User: The target is a polymerase nucleotidyl transferase domain-containing protein from Bacteroidales: MMTTDEYLQKLKQFKLQYAEEYGIERIGIFGSVARGEQTEDSDIDIYYEGKSLGLKSLVSFPAELEKFFDMPVDVVRKHKNLRPSFLKRIMSEIVYA

The starting minibinder has 94 residues: MSFREKMRAARIVREAVLELPPSIAAKLKFALIEQIRKRIGSFSVRELRLIAKRIRKSEWRIGPPKDPALKEARREFLKLAEELERAAERKARQ

Backbone model:
Amino acid sequence: MMTTDEYLQKLKQFKLQYAEEYGIERIGIFGSVARGEQTEDSDIDIYYEGKSLGLKSLVSFPAELEKFFDMPVDVVRKHKNLRPSFLKRIMSEIVYA
Amino acid sequence: MSFREKMRAARIVREAVLELPPSIAAKLKFALIEQIRKRIGSFSVRELRLIAKRIRKSEWRIGPPKDPALKEARREFLKLAEELERAAERKARQ
């Protein structure tokens, strides 16, 4: 099982390769992986800022991340309708790639 | 739909609530609810608990919807999470 830093290094590689295609402005890890509390059942919680590209953002981008990490991911794009307390929690623990 | 497909679908439906028109997002959510409800008996205790956790986590991350169909879909999704938790509890006792 990878460490937080190893996940972050892998996300940096993903960003270098895919940021332009998916319109990524900033991307980071939050949740259990960011806190070093990940288990075998954990998803990778990923937050990013960028334009919504319709189905490409909704379907293709999470699928590409799951392929890249070879494990489940849970992708959240910055959006005005995210619960404010959730956004505050993300910002308190996020580690940007 | 397999367990992994349902976990992915729950993530997609959450993002659909943010990204798609309310009527379309609500229909997708109701469809997912029915697919999971139909298969409750086929999931292990672990899987039932993971799906329920994913539902509650997803609903917590998004602000309360104003659209009536999305309100009802949220209500039914949380009810499904409770159904899954109860099923897990019953199965764990066997």
């Amino acid at each position: 099982m990878m460490t937080t830093d190893e996940y972050l290094q892998k996300l940096k590689q993903f960003k270098l390769q895919y940021a332009e295609e998916y319109g990524i402005e900033r991307i980071g890890i939050f949740g259990s992986v960011a806190r070093g509390e990940q288990t075998e059942d954990s998803d990778i919680d990923i937050y990013y800022e960028g334009k919504s590209l319709g189905l490409k953002s909704l379907v293709s981008f999470p699928a590409e991340l799951e392929k890249f990490f070879d494990m489940p991911v849970d992708v959240v794009r910055k959006h005005k309708n995210l619960r404010p307390s959730f956004l505050k929690r993300i910002m308190s623990e996020i580690v940007y790639a | 739909m397999s367990f992994r497909e349902k976990m992915r679908a729950a993530r997609i439906v959450r993002e659909a609530v943010l990204e798609l028109p309310p009527s379309i997002a609500a229909k997708l959510k109701f469809a997912l609810i029915e697919q999971i409800r139909k298969r409750i008996g086929s999931f292990s205790v672990r899987e039932l608990r993971l799906i329920a956790k994913r539902i509650r986590k997803s609903e917590w991350r998004i602000g309360p919807p104003k659209d009536p169909a999305l309100k009802e879909a949220r209500r039914e999704f949380l009810k499904l999470a409770e159904e899954l938790e109860r099923a897990a509890e019953r199965k764990a006792r066997q």

Where do they meet?

Advisor: Mainly along binder helices 1 and 3, which face the target's acidic Asp41, Asp43, Asp45, Glu66 and Asp74 and its stretch from His79 to Phe86. All structures and substitution effects here are computed, not measured. Residues belong to the binder unless marked as the target's.

User: Does Leu50Phe/Ile62Tyr leave predicted binding increased, decreased or unchanged?

Advisor: Decreased. In helix 3, Phe50 loses leucine's packing against target Asp41, while Tyr62 adds packing against target Asn81 and Leu82. This variant alone cannot separate their effects.

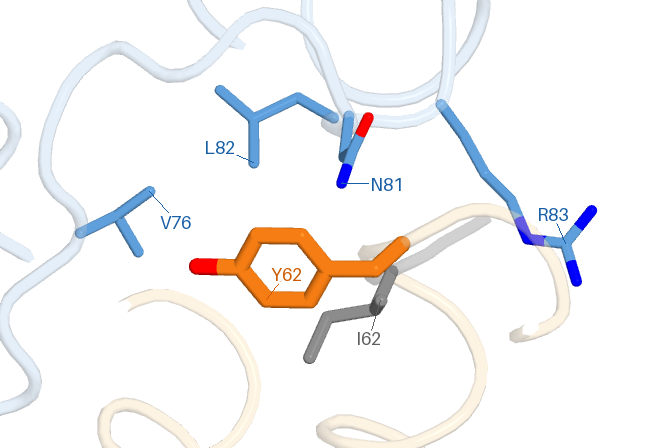
Ile62Tyr near target Asn81, Leu82 and Arg83, with the old side chain gray, the new one orange and target residues blue. Each close-up shows one of several predicted models, with close polar atoms joined by dashes; a bond that most other predictions lack is treated as absent in the text.

User: Does Ile62Leu make a better or worse binder?

Advisor: A better one, as modelled, and it becomes the current lead. Either residue hydrogen-bonds through its backbone to target Arg83, so local contacts don't explain the gain.

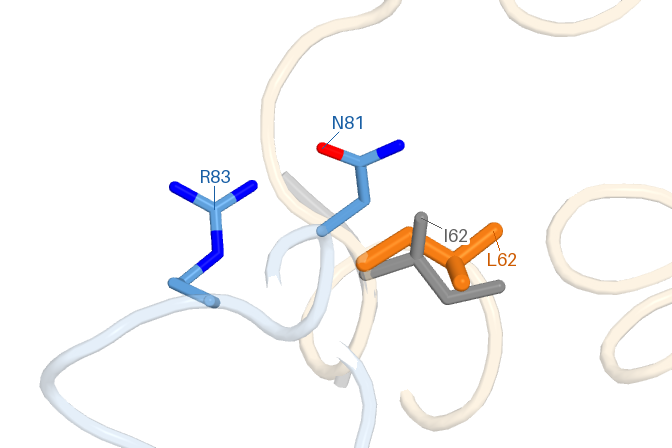
Ile62Leu beside target Asn81 and Arg83.

User: Weaker or stronger: the current lead with Gln35Glu?

Advisor: Weaker, by prediction. Neither residue at this helix 2 position holds a target contact, though extra negative charge may be unwelcome opposite an acidic site.

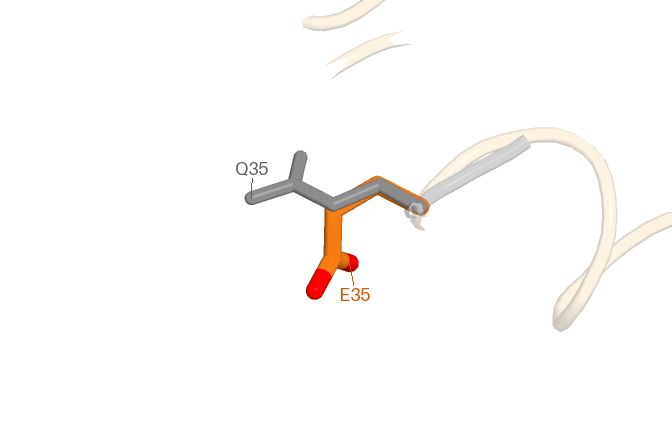
Gln35Glu, with no target residue close enough to draw.

User: Classify the effect of Arg54Gln on binding.

Advisor: A predicted increase, so it joins the current lead. Position 54 in helix 3 gives up its salt bridge to target Asp43, but Lys57 gains bridges to target Asp43 and Asp45, and Arg11 to target Asp74. Neutral glutamine may relieve crowding among positive side chains.

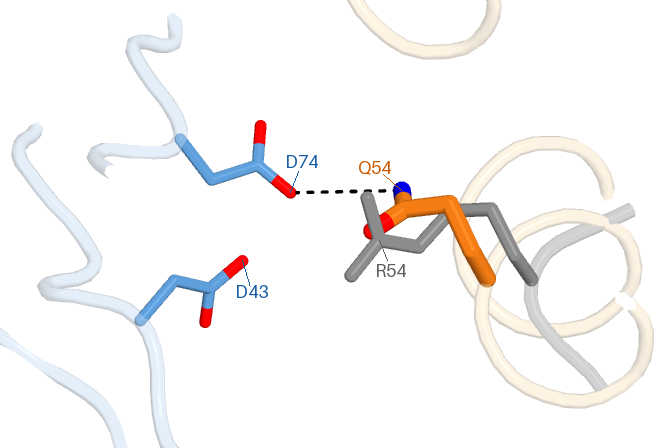
Arg54Gln beside target Asp43 and Asp74.

User: Is the binder better or worse with Gly63Glu?

Advisor: Predicted to be worse. This loop position keeps its backbone hydrogen bond to target Asn81 and adds packing against target Asn81, Arg83 and Pro84. Glycine's backbone freedom may matter more than the extra contact.

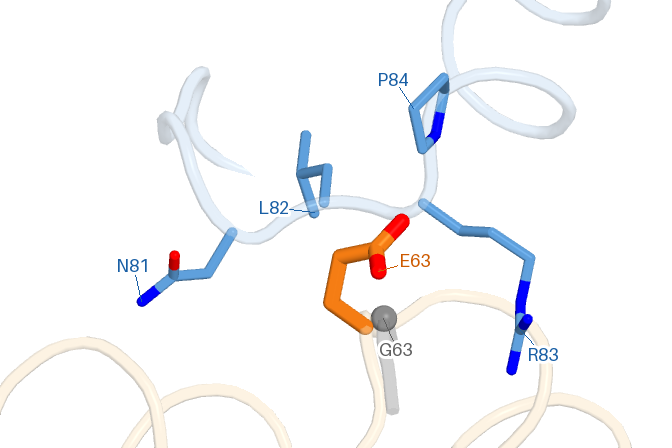
Gly63Glu with target Asn81, Arg83 and Pro84.

User: Weaker or stronger with Lys57His?

Advisor: Much weaker, as computed. Lysine forms salt bridges with target Asp43, Asp45 and Asp74, whereas histidine makes no lasting contact. It is probably too short and too rarely charged to serve this cluster.

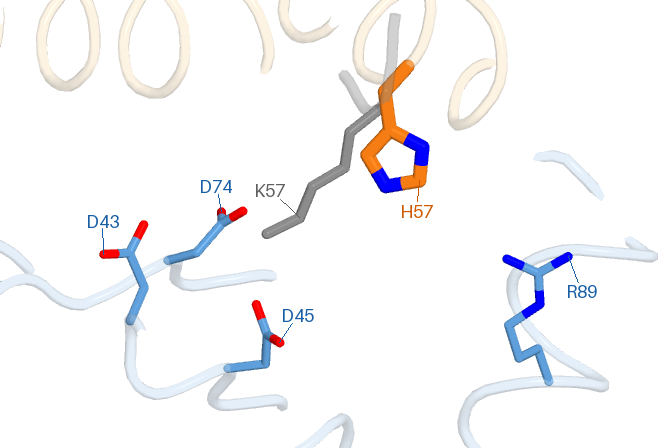
Lys57His with target Asp43, Asp45 and Asp74.

User: How does Leu62Asp affect binding?

Advisor: Predicted binding falls sharply. Aspartate keeps the backbone bond to target Arg83 and adds a hydrogen bond to target His79, but Leu18 loses its own bond to that histidine and its packing against target Asn81. A carboxylate here may disrupt the neighboring contacts.

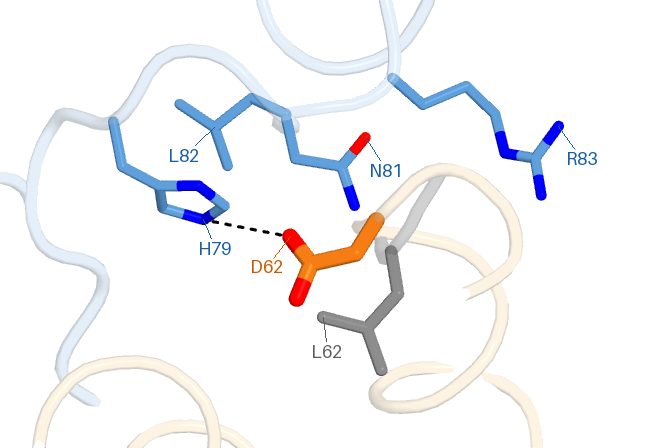
Leu62Asp near target His79, Asn81 and Arg83.

User: Does Arg8Asn give a better or worse binder?

Advisor: A worse one, by prediction. Arg8 in helix 1 forms a salt bridge with target Glu66, which the shorter, neutral asparagine scarcely reaches. Losing that charge pair is the likely cost.

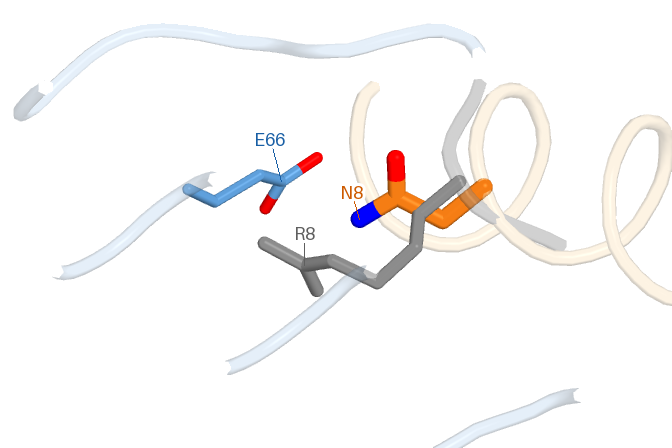
Arg8Asn opposite target Glu66.

User: Weaker or stronger: the Ile12Met/Leu18Phe variant?

Advisor: Weaker, as modelled. In helix 1, Met12 rests against target Leu58, which isoleucine only grazes. Phe18 still packs against target His79, Asn81 and Leu82 but loses the backbone hydrogen bond to that histidine. Neither substitution can be blamed individually.

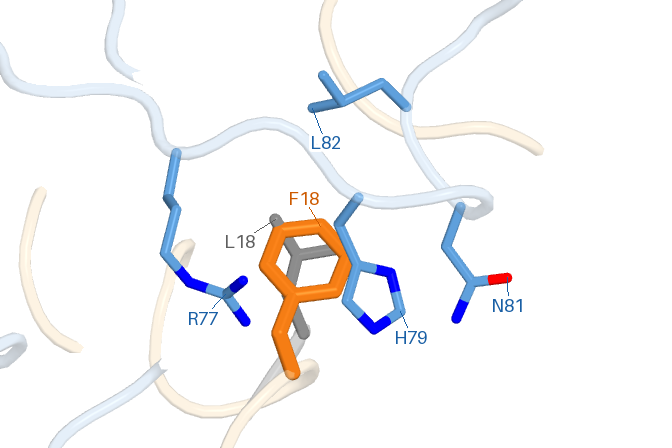
Leu18Phe with target His79, Asn81 and Leu82.

User: Classify the effect of Arg11Phe.

Advisor: A large decrease in predicted binding. From helix 1, Arg11 bridges to target Asp43, Glu66 and Asp74. Phenylalanine retains only the packing against target Asp74, suggesting that bulk cannot replace charge here.

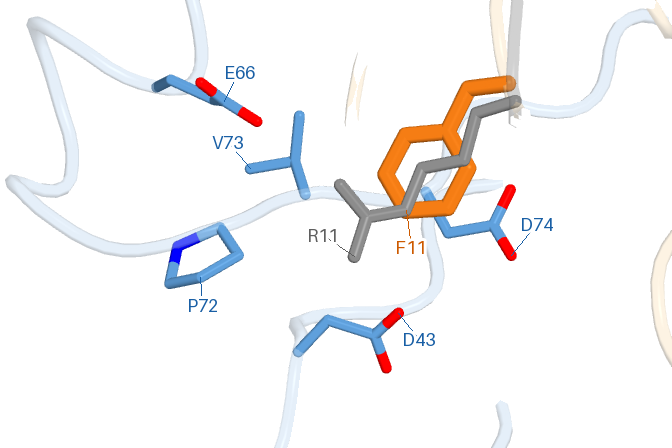
Arg11Phe among target Asp43, Glu66 and Asp74.

User: Better or worse with Arg14Met?

Advisor: Worse, in the prediction. Arg14 in helix 1 pairs with target Asp74 and hydrogen-bonds to the backbone of target Val75. Methionine's side chain has neither charge nor a hydrogen-bond donor, and both contacts disappear.

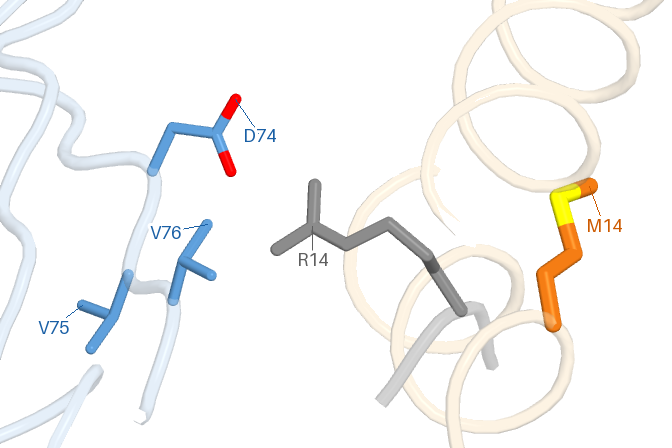
Arg14Met beside target Asp74 and Val75.

User: Weaker or stronger with Leu50Val?

Advisor: Expected to be weaker. In the current lead Leu50 has no persistent target contact, and valine makes none either. The effect may be indirect, since Lys57 loses its bridge to target Asp43.

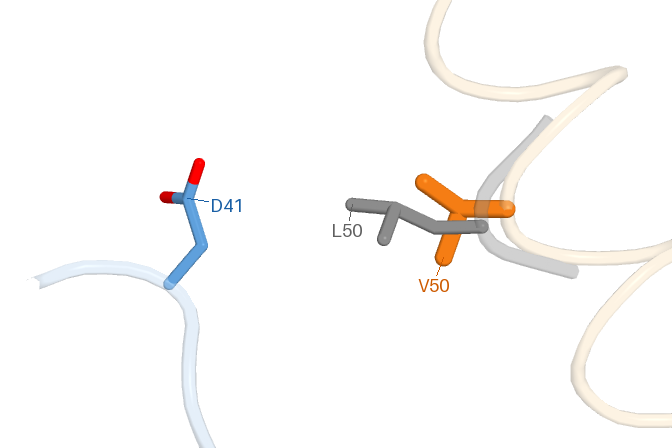
Leu50Val near target Asp41.

User: Does Glu15Tyr/Ala16Tyr increase binding, decrease it or leave it unchanged?

Advisor: It decreases predicted binding. The original helix 1 residues only brush the target. Tyr15 packs against target Val75 and Val76 and hydrogen-bonds to their backbone, while Tyr16 meets target Leu58. However, Arg11, Arg14 and Lys57 lose polar contacts with target Asp74, Val75 and Asp43, respectively, so the added bulk may displace more valuable interactions.

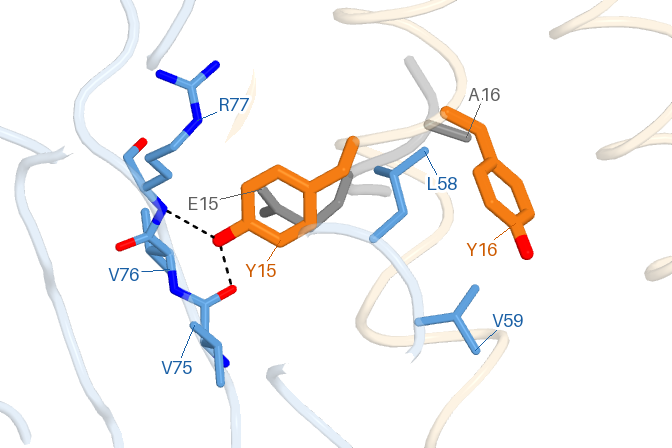
Glu15Tyr/Ala16Tyr with target Leu58, Val75 and Val76.

User: Does Ser58Asn/Asp67Ala make a better or worse binder?

Advisor: A better one, as computed, and both substitutions enter the current lead. Position 58 in helix 3 and loop position 67 have no stable target contact before or after. Elsewhere, Trp60 gains packing against target Arg89 and Lys57 loses its bridge to target Asp45. Removing a negative charge might help, but neither substitution is tested alone.

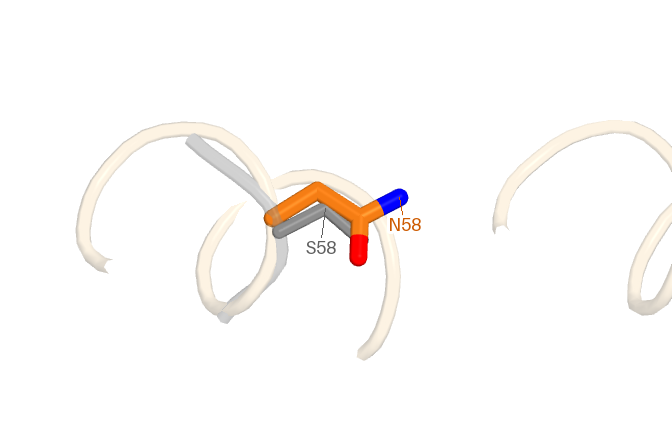
Ser58Asn, with no target residue near enough to show.

User: Weaker or stronger with Leu50Phe by itself?

Advisor: Much weaker, by prediction. In this lead Leu50 rests against target Asp41. Phenylalanine loses that contact, and nearby Arg46, Gln54 and Lys57 lose links to target Asp41, Asp74 and Asp43, respectively. The ring may fit this face of helix 3 poorly.

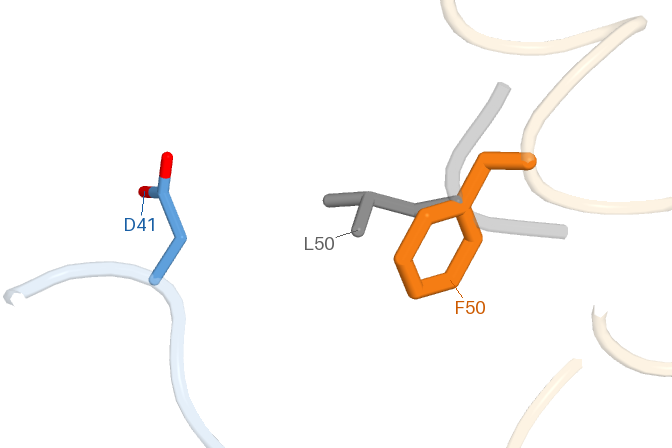
Leu50Phe near target Asp41.

User: Classify Leu50Val on this newer lead.

Advisor: Predicted binding decreases again. Packing against target Asp41 disappears, as does the bridge from Lys57 to target Asp43. Valine's shorter reach and lower helix preference could both contribute.

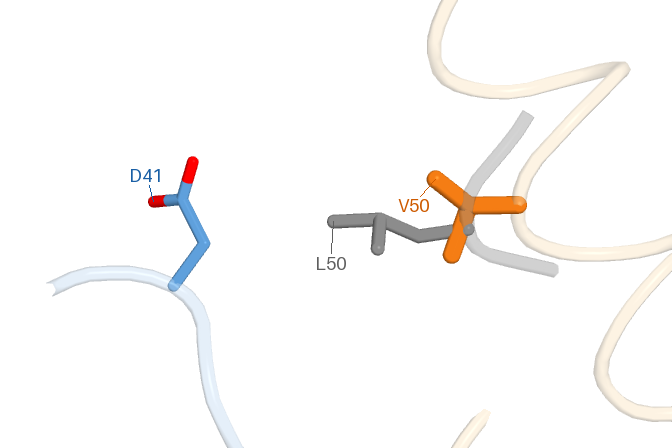
Leu50Val with target Asp41.

User: Better or worse with Trp60Arg?

Advisor: Neither; predicted binding stays comparable, and the current lead keeps tryptophan. At this helix 3 position, arginine loses the ring's packing against target Arg83, Ser85, Phe86 and Arg89 but preserves the backbone bond to target Arg83. New links from Lys57 to target Asp45 and from Glu59 to target Arg83 may compensate.

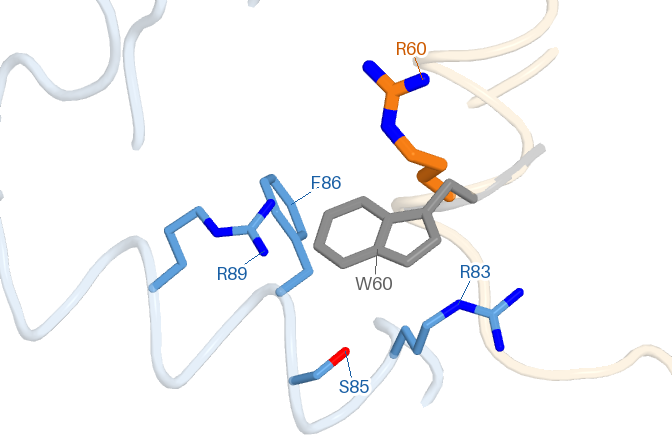
Trp60Arg beside target Arg83, Ser85, Phe86 and Arg89.

User: Weaker or stronger with Arg61Thr?

Advisor: Far weaker, as modelled. Arg61 in helix 3 bridges to target Asp45 and Asp74, lies against target Phe30 and Phe86, and shares a backbone hydrogen bond with target Arg83. The variant cannot be placed reliably, so its contacts are unknown, but threonine presumably lacks the necessary reach and charge.

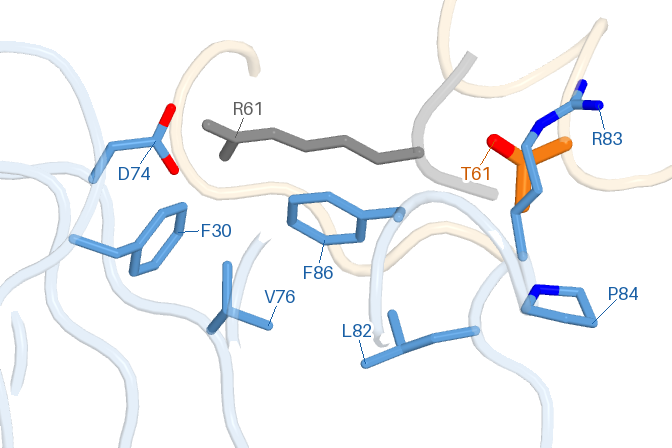
Arg61Thr laid onto the earlier design's pose, near target Phe30, Asp74, Arg83 and Phe86.

User: What is the effect of Arg11Glu on binding?

Advisor: A large predicted decrease. Arginine's salt bridges give way to a negative charge close to target Asp43 and Asp74, which probably repel it. Together with Arg11Phe, this argues for positive charge here.

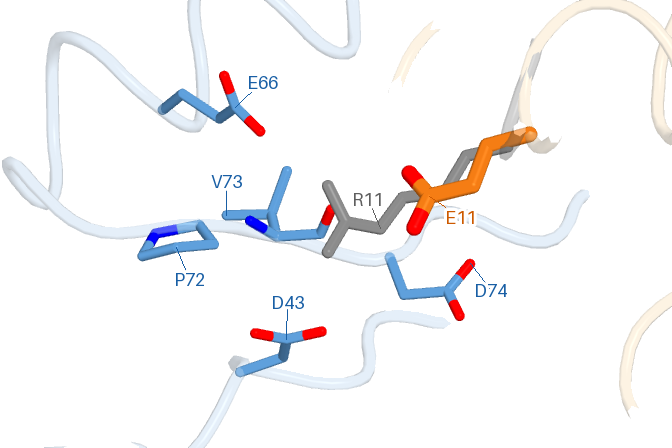
Arg11Glu among target Asp43, Glu66 and Asp74.

User: Which design is best overall?

Advisor: The one carrying Arg54Gln/Ser58Asn/Ile62Leu/Asp67Ala, with a confidently modelled interface and far better predicted binding than the start: MSFREKMRAARIVREAVLELPPSIAAKLKFALIEQIRKRIGSFSVRELRLIAKQIRKNEWRLGPPKAPALKEARREFLKLAEELERAAERKARQ

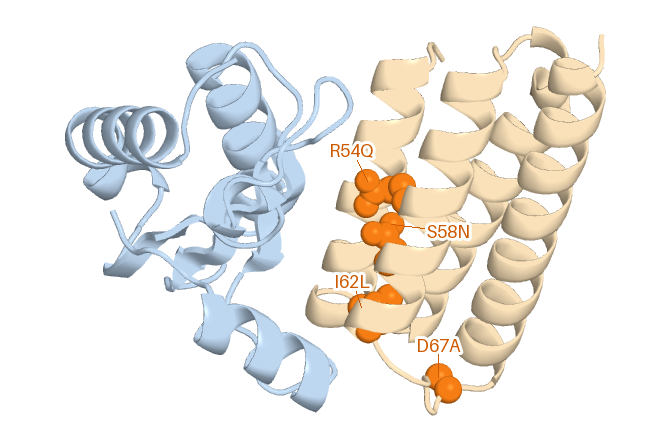
The final complex, with the target pale blue, the binder pale orange and side chains that differ from the start as orange spheres.

User: What does this target want from a binder?

Advisor: The predictions favor long, positive side chains aimed at its acidic cluster, above all Arg11, Lys57 and Arg61, supported by Arg8 and Arg14. More positive charge is not always better, since position 54 prefers glutamine, which hydrogen-bonds to target Asp74 in the final design. Among the residues tried, they also favor leucine at 50 and 62 and glycine at 63, while position 60 accepts tryptophan or arginine.

They disfavor removing the key charges, placing acidic residues at 11, 35, 62 or 63, and adding bulk to helix 1 that gains packing at the expense of existing salt bridges and hydrogen bonds.